Target, a lipocalin-like domain-containing protein from Flavobacteriaceae: MKKTLLLATTILVLFFSSCSSDDDNNSTPSSISILDKWWYDSNNYAGNIYFNSNGEYQQVVNLLGTNIPGSGSWTWIEQNSILKIENLTGLGQTIPTVWLKFTDVEEHSMTVQQSTDGTNYSVEVYYLDTDN

Starting antibody Fv: VH: DVQLQESGPSLVKPSQTLSLTCSVTGDSVKTNSFSWIRKFPGNRLEYMGYVSRKGSAYYNPSLKSRISITRDTSKNQYYLDLNSVTTEDTATYYCANVHLQYWGQGTLVTVSA VL: DIVLTQSPATLSVTPGNSVSLSCRASQSIYSNLHWYQQKSHESPRLLIKAAFIRVSGIPSRFSGSGSGTDFTLSINSVETEDFGMYFCQQSLTLPLTFGGGTKLEIK

The predicted pose of the binder on its target:
């Protein structure tokens, strides 16, 4: 329906998504990798997110039993600390840039904040690498 | 089920420190982050800040250096300290999870000479 | 800080009729807008998250719409238990901020 298209515009901001990176190398010390696995919001508040090592970003938000996908391209701004997602696209809408700031990254958990201006960040979201 | 319960004094004198406790059941201050919010007379809501699941805190700049939010993981509690209060700090104080999905019942604190 | 402006301040309605409550943000917050109900002597209750997602257990007569700066909470066929205060809240950036509220009262 026409109203569904308008609502799709409003969902995209809550989602995190990823993109391609030219910094795909193994020179980083033995650090915990966030790549190539799904991360699940422990509070079921935000969407689940995936950072492909090929630079593609994917996300899924469950809305009343329906999975709503999104995608984009990601790159590191500051290795293992801040990345950006470009052209976050889902439900017919595109967000130019979303920044993600990572803290407390561990093998099975991490804390993420998002920004749409690169300086003002959201509250934290706690992710686990296992679905509840 | 998650339950949040505020406790502390209902009356505080100007210039003193307002200290409140939030007791958490059904969730953990060690694995989740929790907020303080207040509602002034006249229904204005103000977000005060949160304590992270790792023990660090965010404070609303509007409260400057007057605010401290801390936790005790062994008691599963977190705390609000608001220093140098004035009558303008009279409000109902709420604890909530960081995403504001679950709220305590609220506790009215009056600041009066 | 992101300012949320709610209108009207008070909305009088006869039960059975439908209403819309408005919230406007001082800048685009995309869909990072949430709606709360607060009845007398109760804590806020989350109704709608992310502009349009009804929280589990909230009656289907509640719906949300909008994006960017202009948001609407709609209540179809208002029931007597719906009277009270309604607040919008943005989650795009810290500090989190709330609208000034709309009081829904019986006409």

The site centres on the target's Tyr121 to Tyr126 stretch, along with Asn43, Tyr45, the acidic Asp104 and Glu106, and a patch around Ile95 and Thr116. Antibody residues carry VH or VL and are numbered sequentially along each chain; unprefixed residues are the target's. All structures and binding changes here come from computation, not experiment.

Trial 1 makes VL N32F + L92N. VL Asn32 rests against Val13, while VL Leu92 only grazes Thr116 and nearby residues. The pair ranks better and becomes the working design. VL Phe32 now also reaches Ile95 and Gln114, VL Asn92 hydrogen bonds to Thr116, and the VL Ser91 backbone bonds to Ser122. Broader packing and a polar partner for the threonine could both help, but their effects cannot be separated.

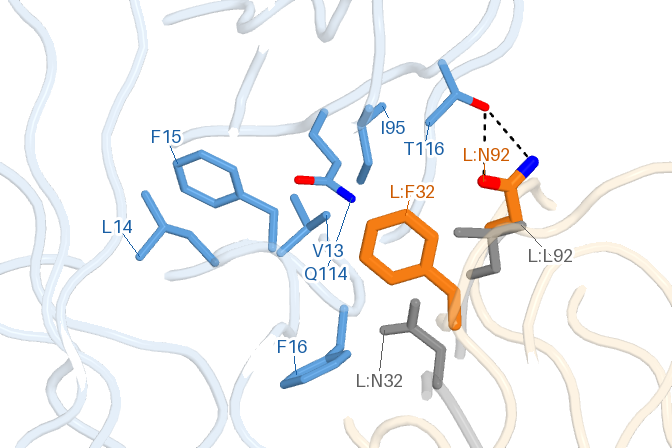
VL N32F + L92N near Val13, Ile95, Gln114 and Thr116, with old side chains gray, new ones orange and target residues blue. Each close-up shows one of several predicted models, with close polar atoms joined by dashes; only those that persist from model to model count as bonds in the text.

Trial 2 is VH H99Y, in CDR-H3, where the histidine touches Ser17 and Tyr45 and bonds to the Glu124 backbone. Predicted affinity stays about level, and the mutation is not kept. In a shifted pose, the tyrosine lies against Asn43, Tyr45, Val123 and Val125, perhaps trading the hydrogen bond for packing of similar worth.

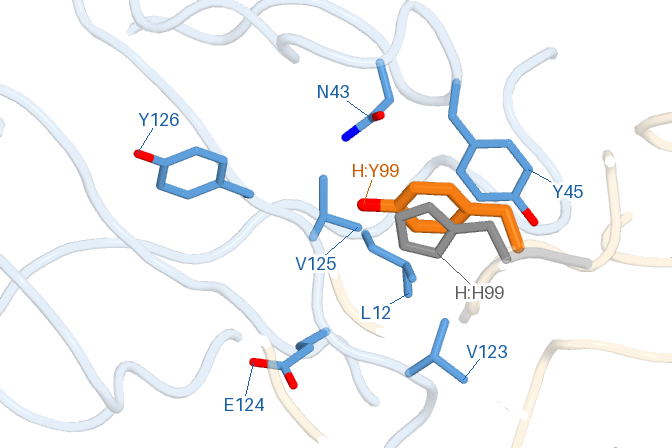
VH H99Y among Asn43, Tyr45, Val123, Glu124 and Val125.

Trial 3, VL Y30L, replaces a CDR-L1 ring that covers Ile95, Pro96 and Thr116. It ranks far lower. Leucine reaches only Thr116, the pose moves, and VH Ser33, VH Ser52 and VH His99 lose their bonds to Glu124. The broad ring may help seat the whole Fv.

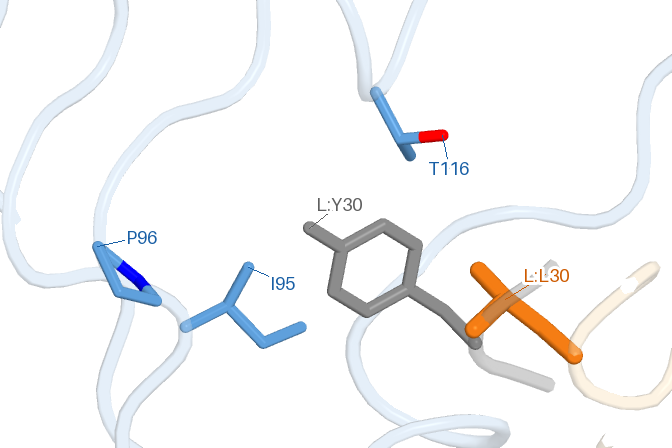
VL Y30L beside Ile95, Pro96 and Thr116.

Trial 4 tests VL S91K in CDR-L3, where the serine bonds to Ser122 through its backbone. The ranking hardly moves, so serine stays. Lysine retains that bond, contacts Val123 and hydrogen bonds to Tyr45, as VL His34 now does too. The shifted pose costs VH His99 its bond to Glu124, which may cancel the gains.

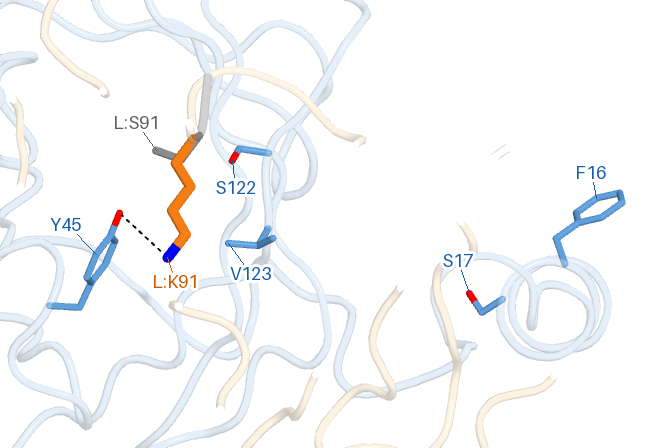
VL S91K with Tyr45, Ser122 and Val123.

Trial 5, VH H99I, returns to the histidine that meets Ser17, Tyr45 and the Glu124 backbone. Predicted affinity falls. Isoleucine contacts only Tyr45, and as the pose shifts, the bonds from VH Ser52 to Glu124 and VL Ser91 to Ser122 disappear. It seems to give up histidine's hydrogen bond without tyrosine's compensating surface.

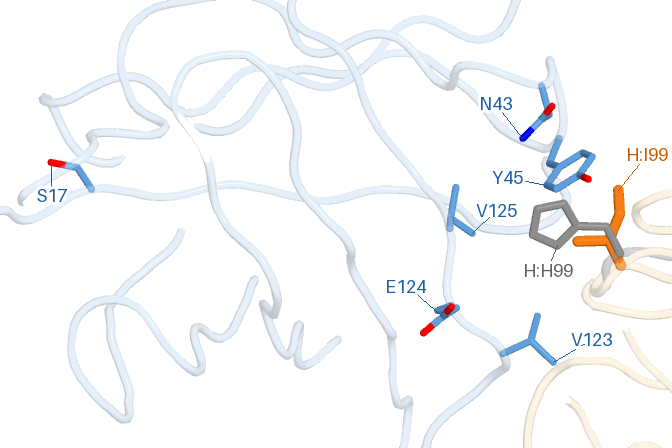
VH H99I near Ser17, Tyr45 and Glu124.

Trial 6 combines VH R53K + VL N92V. The CDR-H2 arginine bonds to Thr111 and leans on Tyr126, and the asparagine bonds to Thr116. The combination is predicted to destabilize the complex greatly. Lysine still touches Tyr126 and valine Thr116, but neither makes the old hydrogen bond, and the pose shifts. Lysine's shorter reach, valine's lack of a polar group, or both may be responsible.

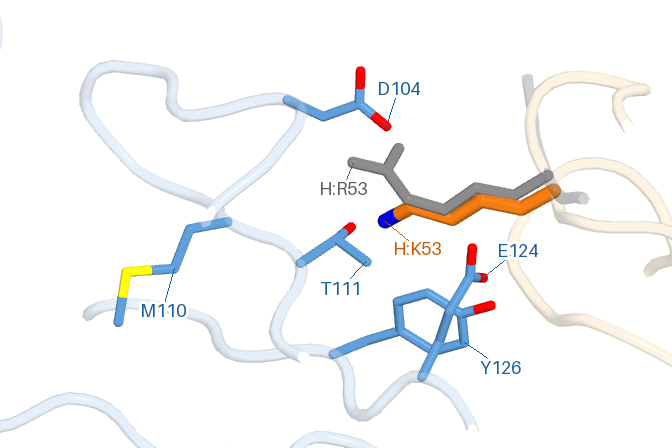
VH R53K with Thr111, Glu124 and Tyr126.

Trial 7 is VH Y50E. In the working design this CDR-H2 tyrosine sits against Cys19 and Val123 and bonds to the Cys19 backbone. The variant ranks far worse and cannot be placed reliably on the target, so its contacts are unknown. Losing the ring and bringing negative charge near Glu124 are both plausible costs.

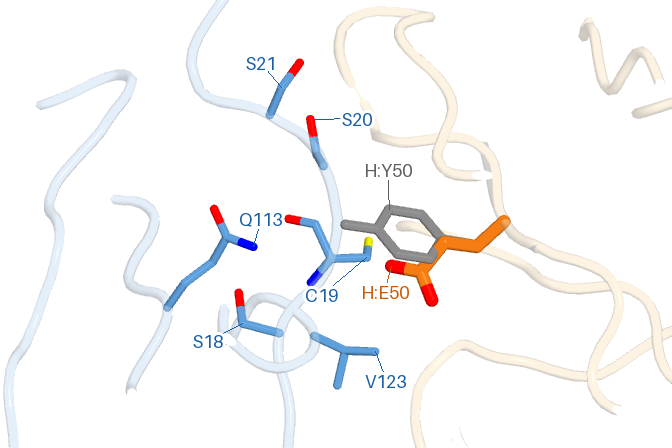
VH Y50E laid onto the earlier design's pose, near Cys19, Gln113 and Val123.

Trial 8, VL S91A, removes the hydroxyl from the serine whose backbone bonds to Ser122. Predicted affinity rises, and the mutation joins the working design. The backbone bond survives a shift in pose, VL His34 packs against and bonds to Tyr45, and VH Gln101 bonds to the Asn43 backbone. A small nonpolar side chain may let these neighbours settle without the trade-off seen with lysine.

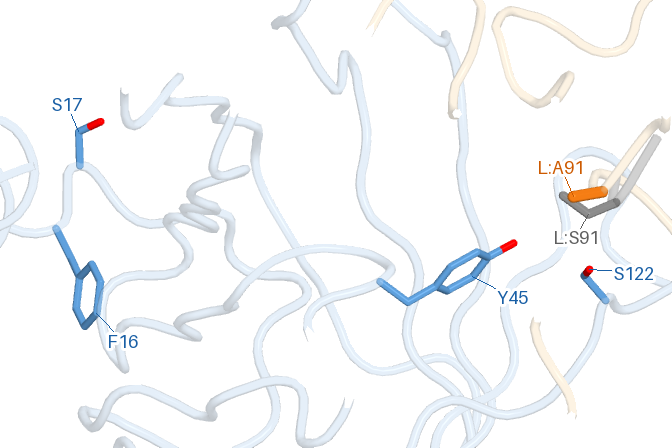
VL S91A near Tyr45 and Ser122.

Trial 9 makes VH K54R + VL N92L. The CDR-H2 lysine touches Asp104 and forms a salt bridge with Glu106, while the asparagine bonds to Thr116. This variant ranks lower. Arginine bridges to Asp104 and Glu124 instead and bonds to Thr103, and leucine merely rests on Thr116. VH Ser52, VH Gln101 and VL Ala91 also lose hydrogen bonds, so the new charge pairs apparently fail to cover the losses.

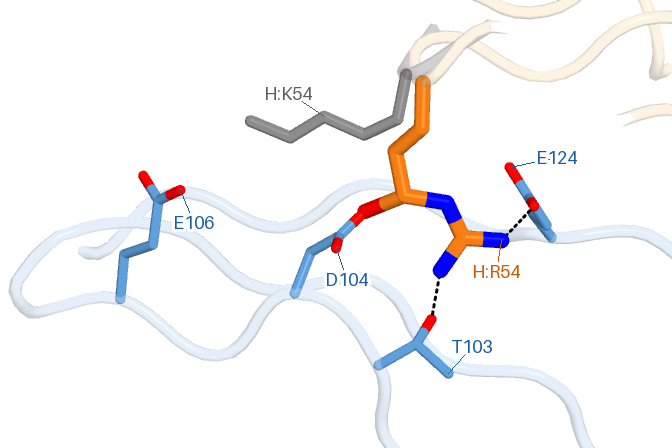
VH K54R among Thr103, Asp104, Glu106 and Glu124.

Trial 10 pairs VH Y50F + VL V55N. The tyrosine now lies against Glu124, and the CDR-L2 valine has no lasting target contact. Predicted binding drops sharply, and no dependable pose emerges to explain it. A need for the tyrosine hydroxyl would fit trial 7 too, but the VL mutation could instead disturb its own loop.

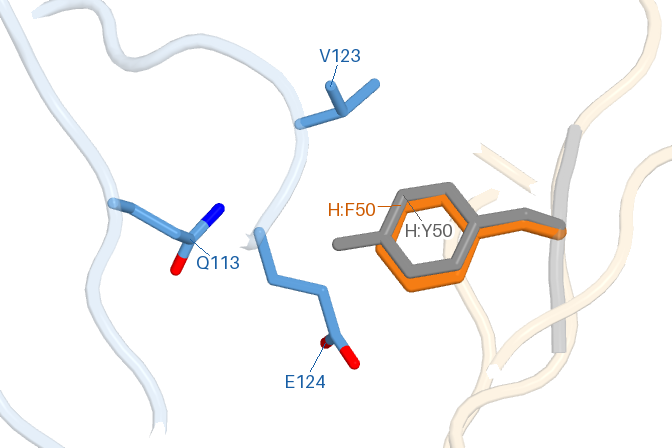
VH Y50F overlaid on the earlier design's pose, with Gln113, Val123 and Glu124.

Trial 11 is VH N32K + VL R54L. The CDR-H1 asparagine bonds to Asn43, and the CDR-L2 arginine packs against Leu64. The ranking is essentially unchanged, and neither is kept. Each replacement makes its predecessor's contact, and VH His99 adds a bond to Asn43. Both positions appear to allow some variation.

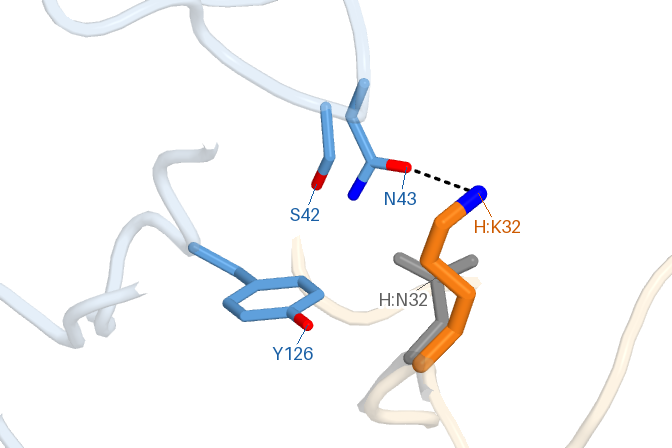
VH N32K beside Ser42, Asn43 and Tyr126.

Trial 12 tries VH H99Y + VL S56I. The histidine currently touches Tyr45 and Val125 and bonds to the Glu124 backbone, while the serine just brushes Leu64. Predicted affinity holds steady, leaving the working design as it is. Tyrosine packs more widely and bonds to the Tyr126 backbone instead, but VL Lys49 loses its bond to the Tyr45 backbone, possibly an even exchange. Isoleucine remains at the fringe.

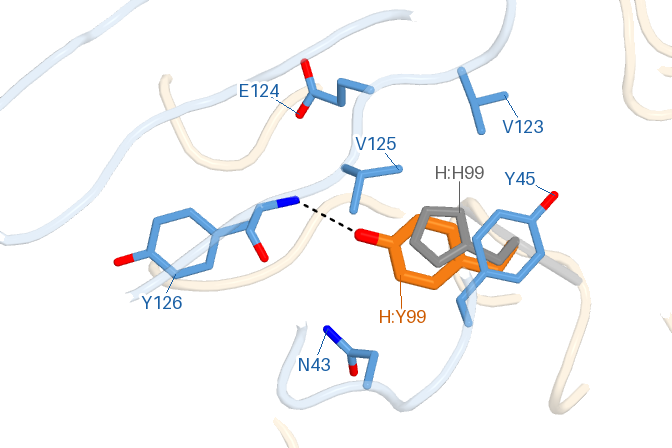
VH H99Y with Asn43, Tyr45, Val125 and Tyr126.

Trial 13 applies VH H99Y alone, starting from the same histidine contacts. It ranks about the same and is set aside. Tyrosine bonds to the backbones of Glu124 and Tyr126, while VH Gln101 lets go of Asn43 and Tyr45. The larger ring seems to gain contacts at a neighbour's expense.

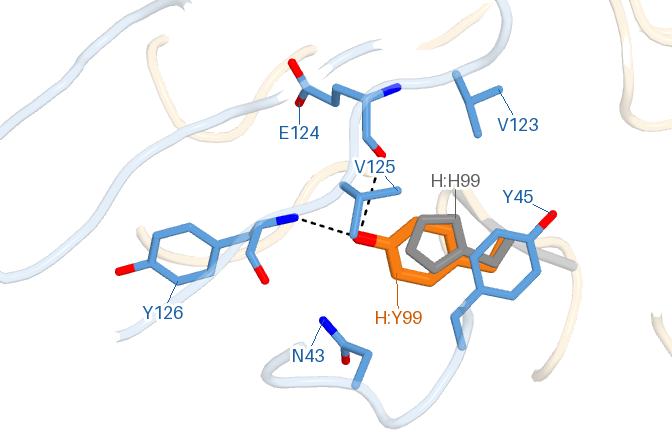
VH H99Y near Asn43, Tyr45, Glu124 and Tyr126.

Trial 14 makes VH R53I + VL L94R. The arginine engages Thr111 and Tyr126, and the CDR-L3 leucine lies on Ser122 and Val123, its backbone paired with that of Tyr121. The mutations are predicted to diminish binding severely. VH Ile53 cannot bond to Thr111, VL Arg94 holds Tyr121 but leaves Val123, and the salt bridge from VH Lys54 to Glu106 is lost. Either the missing polar anchor or the poorer hydrophobic fit could account for this.

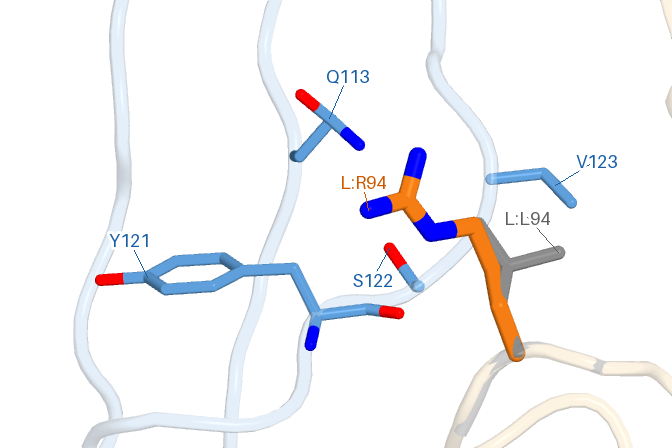
VL L94R along Tyr121, Ser122 and Val123.

Trial 15, VL Y30Q, puts a flexible amide in place of the ring over Ile95, Pro96 and Thr116. It ranks worse. Glutamine keeps only Ile95, and VH Gln101 loses its bond to Asn43, though VL picks up contacts near the target's N-terminus. Like leucine, glutamine probably cannot span this patch.

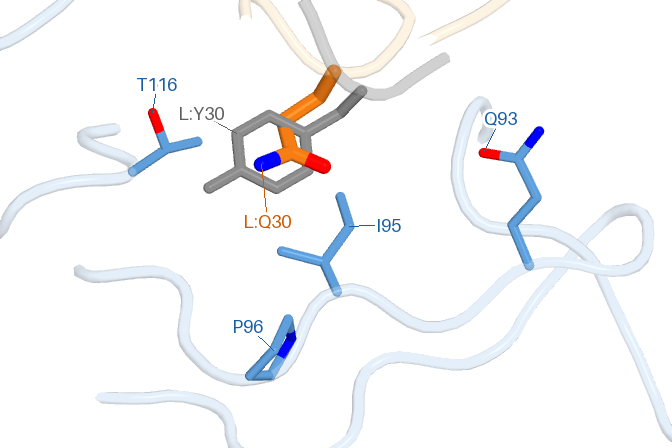
VL Y30Q beside Gln93, Ile95, Pro96 and Thr116.

Trial 16 is VL F52H, at a CDR-L2 phenylalanine resting on Leu91. Predicted binding is little altered, and phenylalanine stays. Histidine only skims Leu63 and Leu91, while the VL Ser31 backbone gains a bond to Gln93. The Leu91 contact may be minor or easily offset.

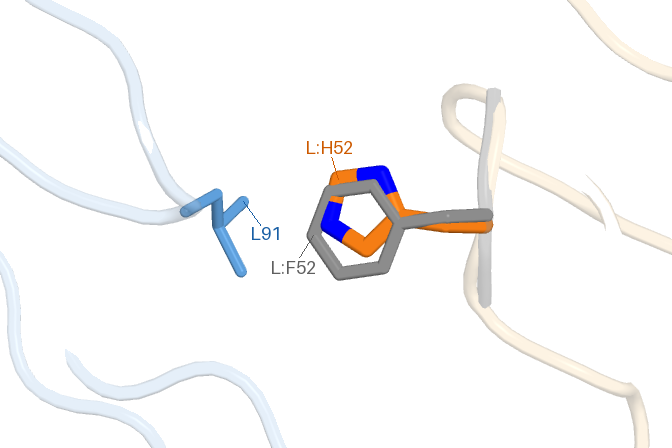
VL F52H next to Leu91.

Trial 17 combines VH H99R + Q101W. Both original residues touch Tyr45; the histidine also meets Val125 and bonds to the Glu124 backbone, and the glutamine bonds to the Asn43 backbone. The pair is predicted to destabilize the complex. Arginine forms a salt bridge with Asp41 and both newcomers contact Tyr45, but those backbone bonds vanish, as does that from VL Lys49 to Tyr45. The added bulk may disrupt a close polar fit.

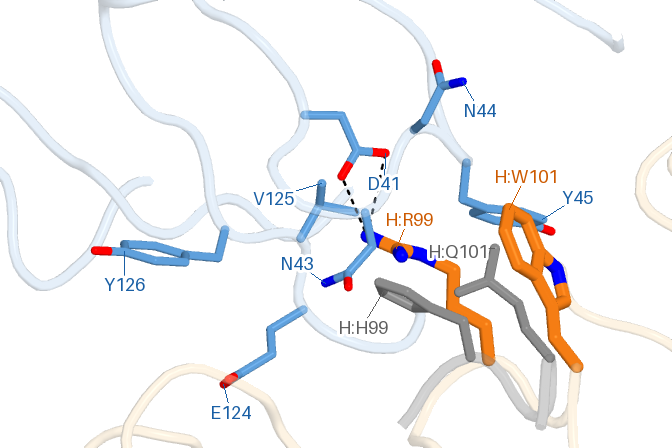
VH H99R + Q101W around Asp41, Asn43, Tyr45 and Glu124.

The best design overall carries VL N32F + S91A + L92N, with VH unchanged. It ranks far better than the start, and its interface is predicted with confidence.

Final sequence: VH: DVQLQESGPSLVKPSQTLSLTCSVTGDSVKTNSFSWIRKFPGNRLEYMGYVSRKGSAYYNPSLKSRISITRDTSKNQYYLDLNSVTTEDTATYYCANVHLQYWGQGTLVTVSA VL: DIVLTQSPATLSVTPGNSVSLSCRASQSIYSFLHWYQQKSHESPRLLIKAAFIRVSGIPSRFSGSGSGTDFTLSINSVETEDFGMYFCQQANTLPLTFGGGTKLEIK

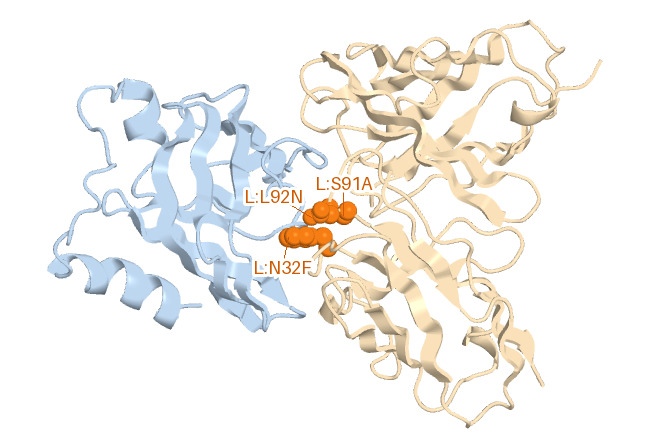
The final complex, with the target pale blue, the binder pale orange and the mutated side chains as orange spheres.

The predictions favor a binder that holds the Tyr121 to Tyr126 stretch with mixed chemistry: hydroxyls from VH Ser33 and VH Ser52 at Glu124, VH Tyr50 alongside, and the aliphatic VH Val98, VL Leu94 and VL Leu96 around Val123. VH Arg53 supplies a long donor for Thr111, and VH Lys54 a positive charge for Glu106. The Ile95 and Thr116 patch prefers a broad aromatic ring at VL 30 and, on their joint evidence, an aromatic at VL 32 with an amide at VL 92. Near Tyr45, the favored residues are a small alanine at VL 91 and a polar ring, histidine or tyrosine, at VH 99.

The predictions argue against leucine or glutamine at VL 30, glutamate at VH 50 and isoleucine at VH 99. Paired mutations also suggest caution at VH 53, VH 54, VH 101, VL 55, VL 92 and VL 94, whereas VH 32, VL 52, VL 54 and VL 56 tolerate the changes tried. Extra bulk or a new salt bridge brings no predicted gain here when existing hydrogen bonds are lost in exchange.